# Nanobody replacements against an MmcQ/YjbR family protein

The target is a putative DNA-binding protein of the MmcQ/YjbR family from Bacteroidota, possibly a single domain of it. The binder is a 122-residue nanobody.

Target sequence: MNIEQLYEYCLNKKAVTEHFPFDDNVLVFKVLGKMFLLTGLDTWEKGEAAINLKCDPDYALELRETYESVEPGYHMSKKHWNTVRVYKGEISPKLLSELIDHSYDLVVKSLPKKIRASL

Starting nanobody: QVQLVESGGGSVQPGESLRLSCQASGRDFSKLSMAWYRQAPGKQRELVARISYDGEIKYGDSAWGRFTISRDNTRNTVYLQMTSLNVEDTAVYYCNGFYQDDDSDTDFEPYWGRGTQVTVSS

Computed backbone of the complex, before any changes:
């Protein structure tokens, strides 16, 4: 998965918006104002692509034990976020899509019922 | 709510050093991820250095080998030690912070200071 495919995949989800909260490098995708994905665009340009994703804490521990490319969140909550080193090629495009979906779904589930109903 | 106040900016000659400070007030500083950003005239804002609440450090490309970020949680302060300054380092330097709380990280909202001017000229 390249950066253009990531953009398309995320923006095709319901109620997703893109944001640059710090500079022109740090890309954040939010669903109804809540972040579910963060990536540095420079990592994609350098061939060192990495994505931060929210994850169920138990599943996050399982993923980190199974995959070298899955690490505790870098500059994020280490309990609730993984850093996925996409450039290493260990994580298949299918699995990466499932991890993106998992993060999105967790954030949606955490939304107040009134806010979530606008989907 | 968090307020960030930068200090230590000024005018220096090439090759000299400066130390910037950023004092935070408001919620618990020990849970903030802190950073320095800079913006030169006509350029985009760029990361200089970031230090997480647990001590992970990242430097931007422009800071490599010359700048050191540090924090003092007892003084609610983050520092940027700048050495070997050159004219390309002339910019407004901004203090930045955001919370990395374990159970409340979906309300991602960064805090910014007003900035401090650093000018390097002969």

The site includes target loop residues P21 to D24 and G73 to H80, along with strand residues K34, M35, L38, K54 and W81. Numbering is sequential along each chain and follows no antibody scheme.

All structures and effects come from comparing computationally predicted interfaces, not from measurement. Each candidate adds replacements to the current lead, initially the starting nanobody, and these are carried forward only where stated.

## F98T and F108V

The modeled complex suggests that F98T with F108V, both in CDR3, greatly loosens binding versus the current lead. In the lead, both phenylalanines rest against target F22, and F108 also reaches target P21, M35 and L38. The candidate cannot be placed reliably, perhaps because its smaller side chains leave this hydrophobic patch underfilled.

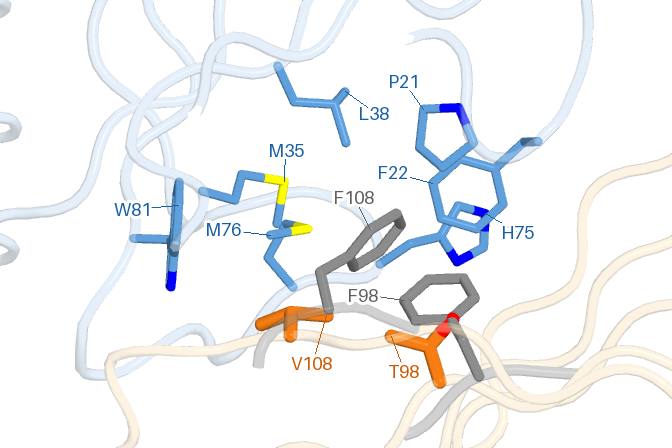
F98T and F108V near target P21, F22, M35 and L38, with old side chains in gray, new ones in orange and target residues in blue. Dashes in these pictures mark polar contacts in a single prediction; the discussion ignores those that don't recur across predictions.

## D103Y and T106D

Relative to the current lead, the CDR3 pair D103Y and T106D is predicted to weaken the association. Position 103 makes no consistent contact as either residue. T106 lies against target K34 and shares a backbone hydrogen bond with target M35, whereas D106 keeps neither interaction. Binder D107 also stops resting on K34, suggesting that this stretch loses its seating along the strand.

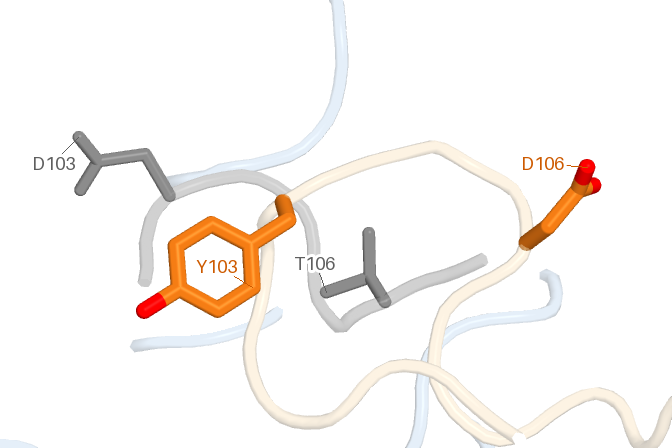
T106D and D103Y, with the old binder overlaid on the new pose and no target residue near enough to draw.

## S33K and T106S

The sequence containing S33K in CDR1 and T106S in CDR3 is predicted to bind more loosely than the current lead. S33 only grazes target H75, while K33 hydrogen-bonds to the backbone of target Y74. However, binder R50 and E56 lose their hold on H75. S106, lacking threonine's methyl group, merely brushes target K34 and drops the bond to M35. Either disturbance could outweigh the new bond.

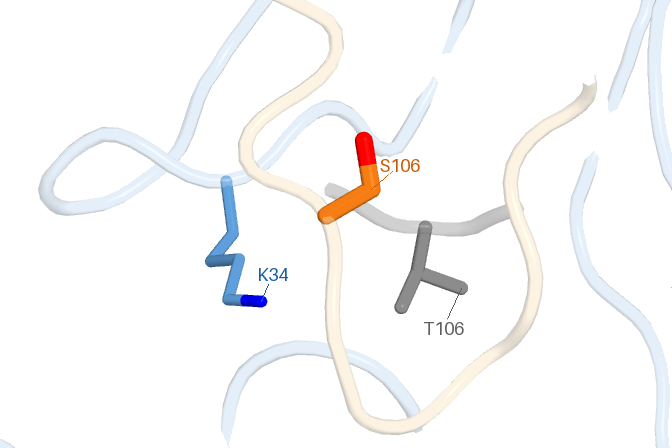
T106S beside target K34, with the old binder overlaid on the new pose.

## E56D and Q100N

The models suggest that E56D in CDR2 with Q100N in CDR3 leaves binding about the same as in the current lead. Both shorten a side chain while preserving its chemistry. D56 retains the contacts with target Y74 and H75 and the salt bridge to target K78. N100 keeps the hydrogen bond to the H75 backbone and adds a main-chain bond with target S77. Binder D102 also bonds to S77, possibly offsetting contacts lost by binder D61 and D107.

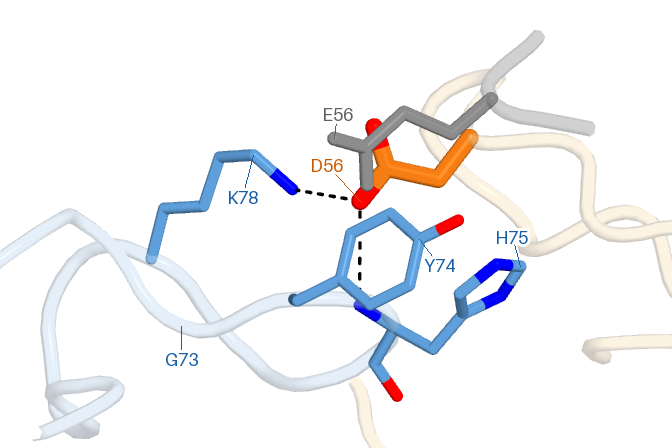
E56D among target G73, Y74, H75 and K78.

## N96W and D103R

Against the current lead, N96W with D103R, both in CDR3, is predicted to weaken the association sharply. N96 sits against target F22, while D103 has no lasting contact. No dependable pose emerges. Tryptophan may be too bulky beside F22, though the charge reversal at 103 could also contribute.

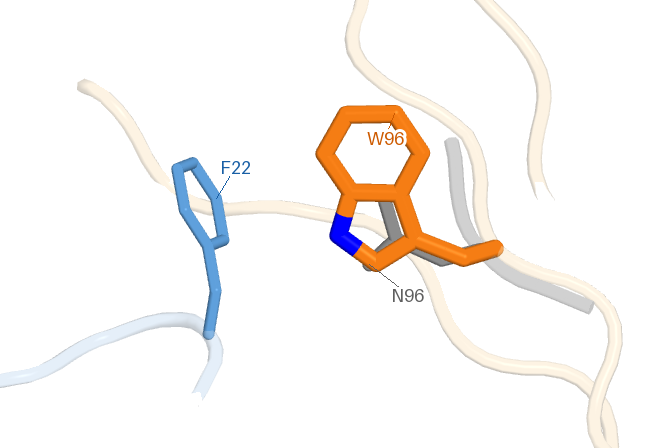
N96W next to target F22.

## D54E and N96H

The sequence containing D54E in CDR2 and N96H in CDR3 is expected to bind far more loosely than the current lead. D54 lightly touches target K78, and glutamate preserves its charge. Histidine puts a ring where N96 meets target F22, so crowding is again plausible, but the modeled placement is too uncertain to show it.

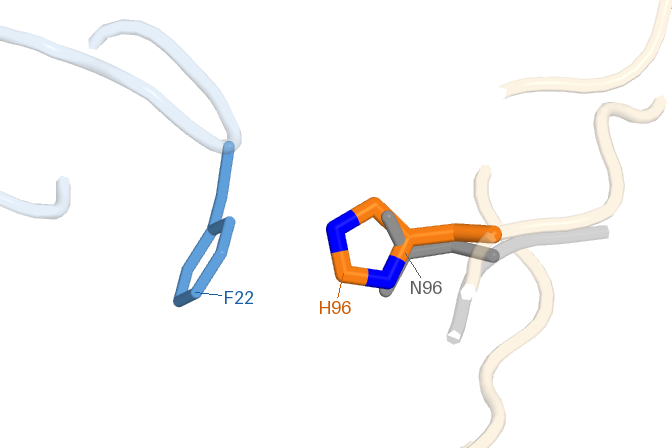
N96H next to target F22.

## K58Q and D103P

The modeled complex suggests that K58Q in CDR2 with D103P in CDR3 does not appreciably change binding versus the current lead. Position 58 shifts its contact from target Y74 to H75, position 103 stays disengaged, and binder D101 gains contact with target S77. Neither original charge appears essential.

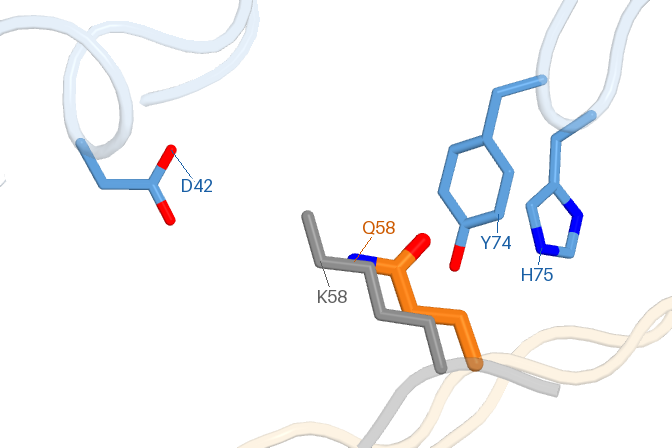
K58Q near target D42, Y74 and H75.

## S33W and F98Q

Relative to the current lead, S33W in CDR1 with F98Q in CDR3 is predicted to weaken the association substantially. W33 leans on target H75 more fully than serine does, but binder E56 loses its contacts there. Polar Q98 only skims target F22, and framework Y37 parts from target D23. Lost aromatic packing and crowding near H75 are both possible causes.

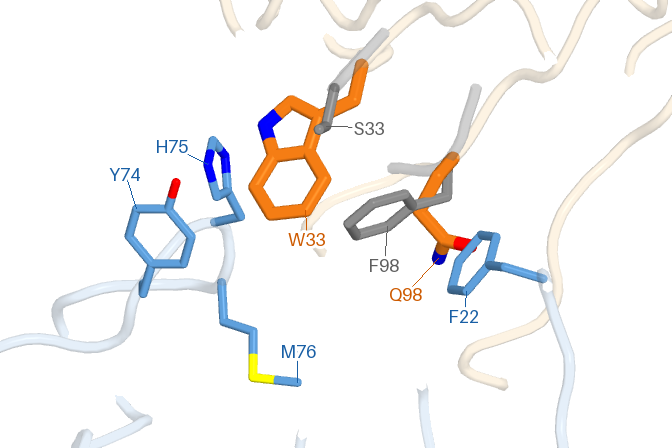
F98Q and S33W with target F22, Y74, H75 and M76.

## I57K and Q100E

The sequence containing I57K in CDR2 and Q100E in CDR3 is predicted to bind less tightly than the current lead. K57 gives up isoleucine's faint contact with target Y74 and H75. E100 lies against target H75 and M76 but lacks glutamine's hydrogen bond to the H75 backbone, perhaps because a carboxylate cannot donate one. Binder E56 loses its bond to that backbone too.

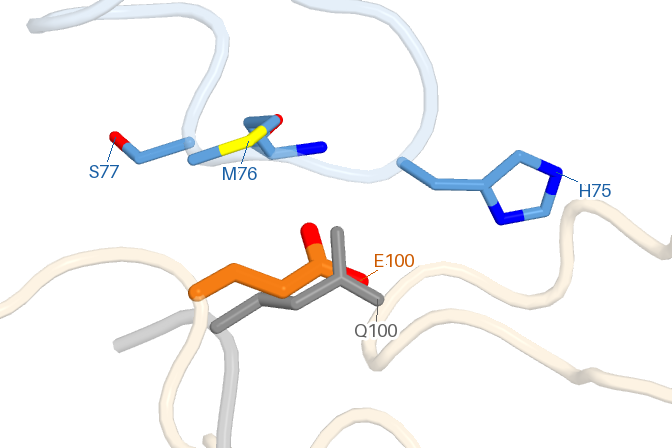
Q100E beside target H75, M76 and S77.

## E56I and Q100N

The modeled complex suggests that E56I in CDR2 with Q100N in CDR3 loosens binding versus the current lead. N100 still hydrogen-bonds to the backbone of target H75. I56 just grazes target Y74, forfeiting both its own H75 bond and the salt bridge with target K78. Since Q100N is tolerated alongside D56, the comparison points to a need for the carboxylate at 56.

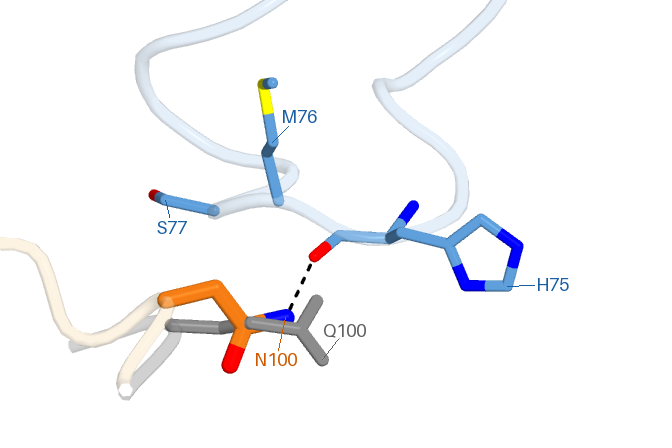
Q100N beside target H75, M76 and S77.

## D102E and P110I

Relative to the current lead, the CDR3 pair D102E and P110I is predicted to strengthen the association. D102 simply rests against target H80. The longer E102 hydrogen-bonds to target S77 and, through its backbone, to H80. I110 keeps proline's nonpolar contact with target P21 and F22. Meanwhile, binder Q100 moves its bond from the H75 backbone to that of S77, and binder F108 leaves F22. Better reach to the loop may explain the gain, although the two effects are not separated. This candidate becomes the current lead.

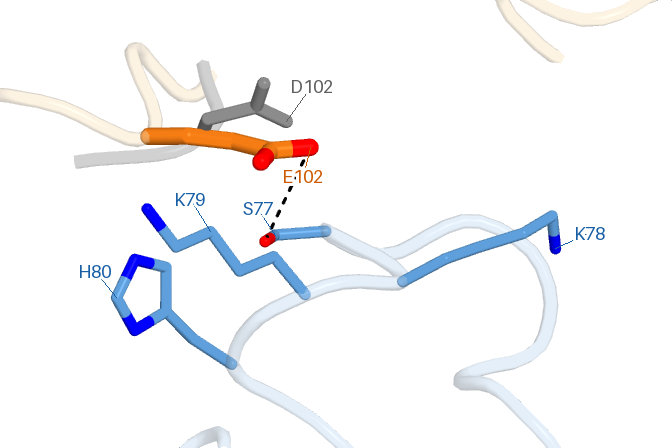
D102E with target S77, K78, K79 and H80.

## Y53S and D105S

The sequence containing Y53S in CDR2 and D105S in CDR3 is predicted to bind about as tightly as the current lead. S53 loses tyrosine's light contact with target M76 to K78. D105 only brushes target S110, whereas S105 meets target H80 and hydrogen-bonds to W81. Binder D103 and S104 add backbone bonds, yet the extra contacts bring no evident benefit.

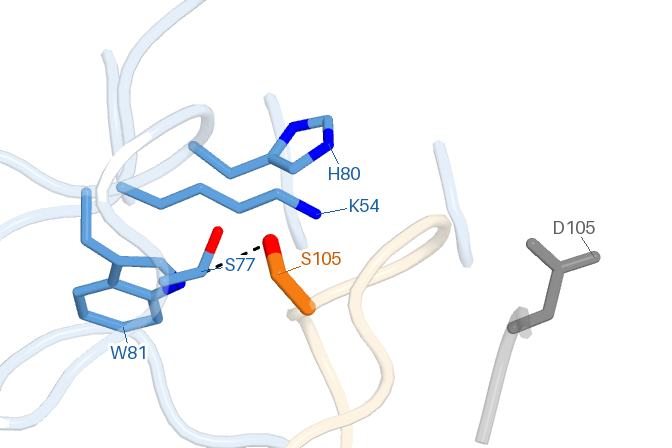
D105S near target K54, S77, H80 and W81, with the old binder overlaid on the new pose.

## D54E and N96W

The models suggest that D54E in CDR2 with N96W in CDR3 greatly loosens binding versus the current lead. In this lead, binder D54 forms a salt bridge with target K78, and N96 still adjoins target F22. The candidate has no trustworthy pose. A ring at 96 is common to this and two earlier large losses, which suggests limited room, though it is never tested alone.

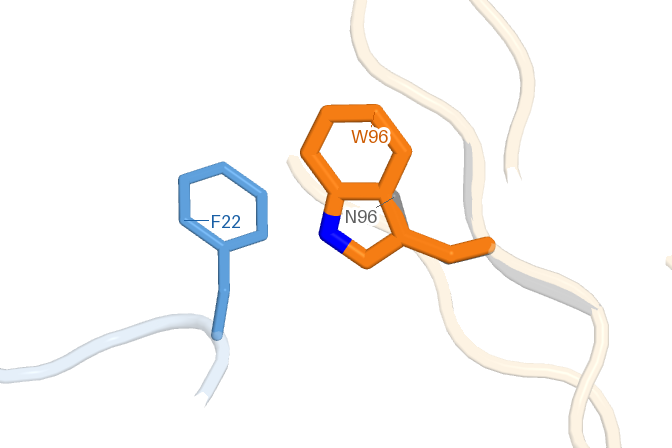
N96W near target F22, with the candidate overlaid on the earlier design's pose.

## K58D and Q100Y

Compared with the current lead, K58D in CDR2 with Q100Y in CDR3 is predicted to strengthen the association. Position 58 stays peripheral, grazing target Y74 before and both Y74 and H75 after. Y100 gives up the hydrogen bond to the target S77 backbone but spans S77 and H80, and binder D105 also settles against H80. Broader packing could help, as could added negative charge near a lysine-bearing loop. This candidate becomes the current lead.

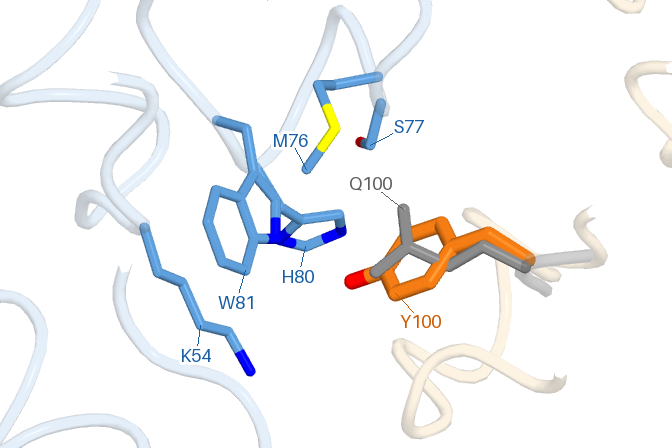
Q100Y among target K54, M76, S77, H80 and W81.

## E102D and D105F

The sequence containing E102D and D105F, both in CDR3, is predicted to bind much more loosely than the current lead. There, E102 hydrogen-bonds to target S77, H80 and the backbone of K78 and K79. The shorter D102 bonds to S77 and W81 but misses that backbone. F105 abandons aspartate's salt bridge with target K54 and its contact with H80, lying against target P112 instead. The new nonpolar contact apparently cannot make up for the lost polar ones.

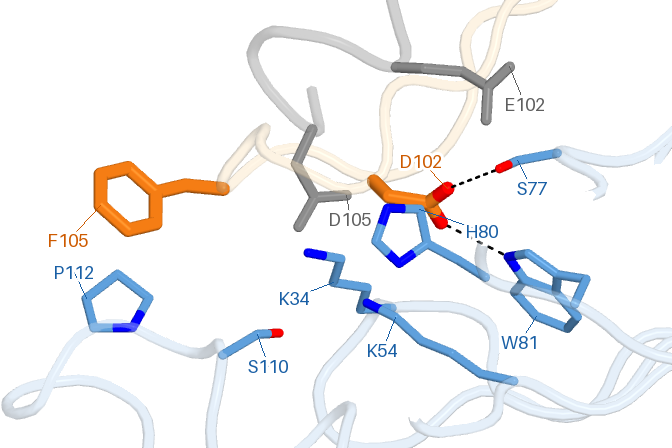
E102D and D105F near target K54, S77, H80, W81 and P112, with the old binder overlaid on the new pose.

## Y100Q and F108P

The modeled complex suggests that Y100Q with F108P, both in CDR3, tightens binding versus the current lead. The restored Q100 leaves target H80, lies against M76 and S77, and regains its bond to the S77 backbone. P108 keeps phenylalanine's contacts with target M35 and W81, though not M76. Binder D107 now hydrogen-bonds to the M35 backbone, I110 reaches M35, and Y53 meets S77. Compact, rigid proline may help seat the loop. This candidate becomes the current lead, retaining K58D, D102E and P110I.

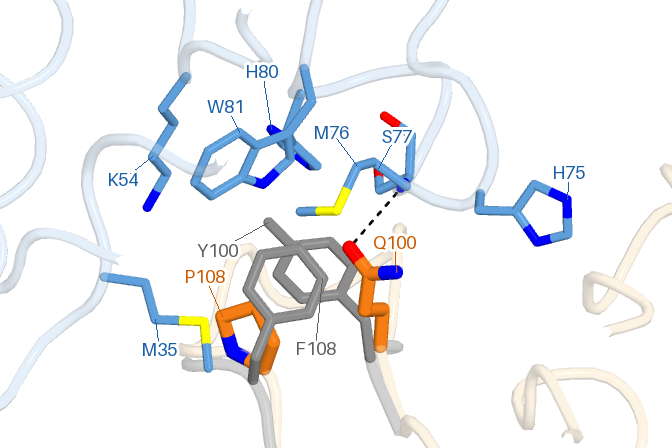
Y100Q and F108P with target M35, M76, S77, H80 and W81.

## F98E and Q100N

Relative to the current lead, the CDR3 pair F98E and Q100N is predicted to weaken the association severely. In the lead, F98 nestles among target F22, M35 and M76, and Q100 bonds to the target S77 backbone. The candidate's placement is unresolved. Because Q100N is tolerated in an earlier background, a charge in this hydrophobic cluster is the likelier cause.

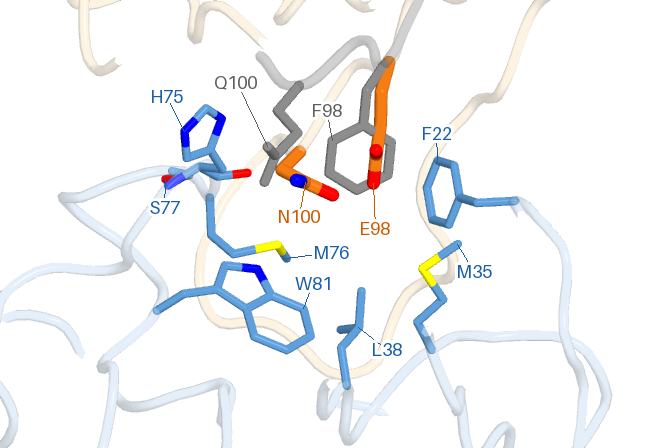
Q100N and F98E near target F22, M35, M76 and S77, with the candidate overlaid on the earlier design's pose.

## D58N and D105T

The sequence containing D58N in CDR2 and D105T in CDR3 is expected to bind far more loosely than the current lead. N58 skims target Y74 and H75 just as aspartate does. T105 exchanges the salt bridge with target K54 for a backbone hydrogen bond and loses its contacts with H80, while binder E56 loses its bond to the H75 backbone. Removing negative charge may be costly here, although an earlier lead without that salt bridge tolerates D105S.

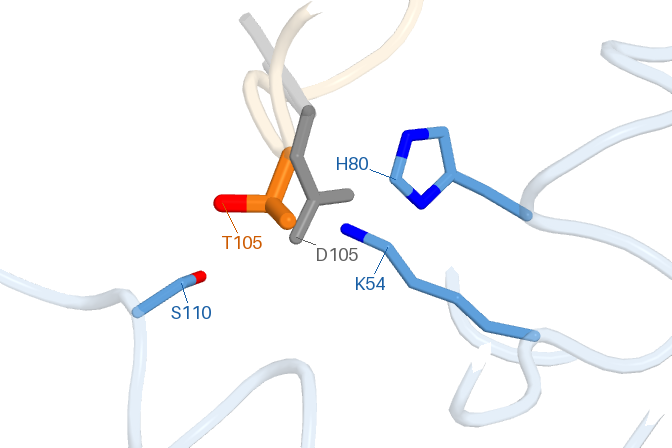
D105T near target K54, H80 and S110.

## What the target asks of a binder

The best design carries K58D, D102E, F108P and P110I. It is predicted to bind far more tightly than the starting nanobody, with a confidently modeled interface.

Final nanobody: QVQLVESGGGSVQPGESLRLSCQASGRDFSKLSMAWYRQAPGKQRELVARISYDGEIDYGDSAWGRFTISRDNTRNTVYLQMTSLNVEDTAVYYCNGFYQDEDSDTDPEIYWGRGTQVTVSS

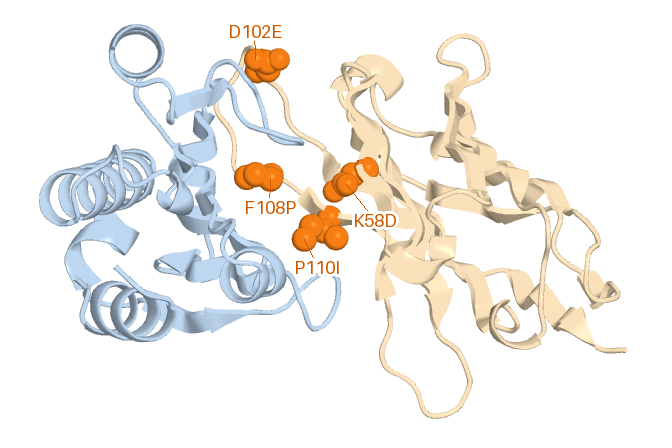
The whole final complex, with the target in pale blue, the binder in pale orange and side chains that differ from the start as orange spheres.

The predictions favor nonpolar cover over target P21, F22, M35, M76 and W81, supplied by aromatic F98 together with P108 and I110. Framework Y37 and W112 and the compact N96 also surround F22, and binder R45 bonds to its backbone.

Around the target loop from Y74 to H80, they favor acidic and hydrogen-bonding side chains. Binder D54 and E56 pair with K78, and aspartate also appears to serve at 56. Q100 bonds to the S77 backbone, E102 reaches S77, K79 and H80, and D105 links H80 with target K54. Binder D58 accompanies these without a close contact that explains its role.

The models disfavor small or polar replacements for F98, rings at 96, long or bulky residues at 33, replacement of T106, and loss of the acid at 56 or, once it pairs with target K54, at 105. Because every candidate changes two positions, these preferences remain inferences.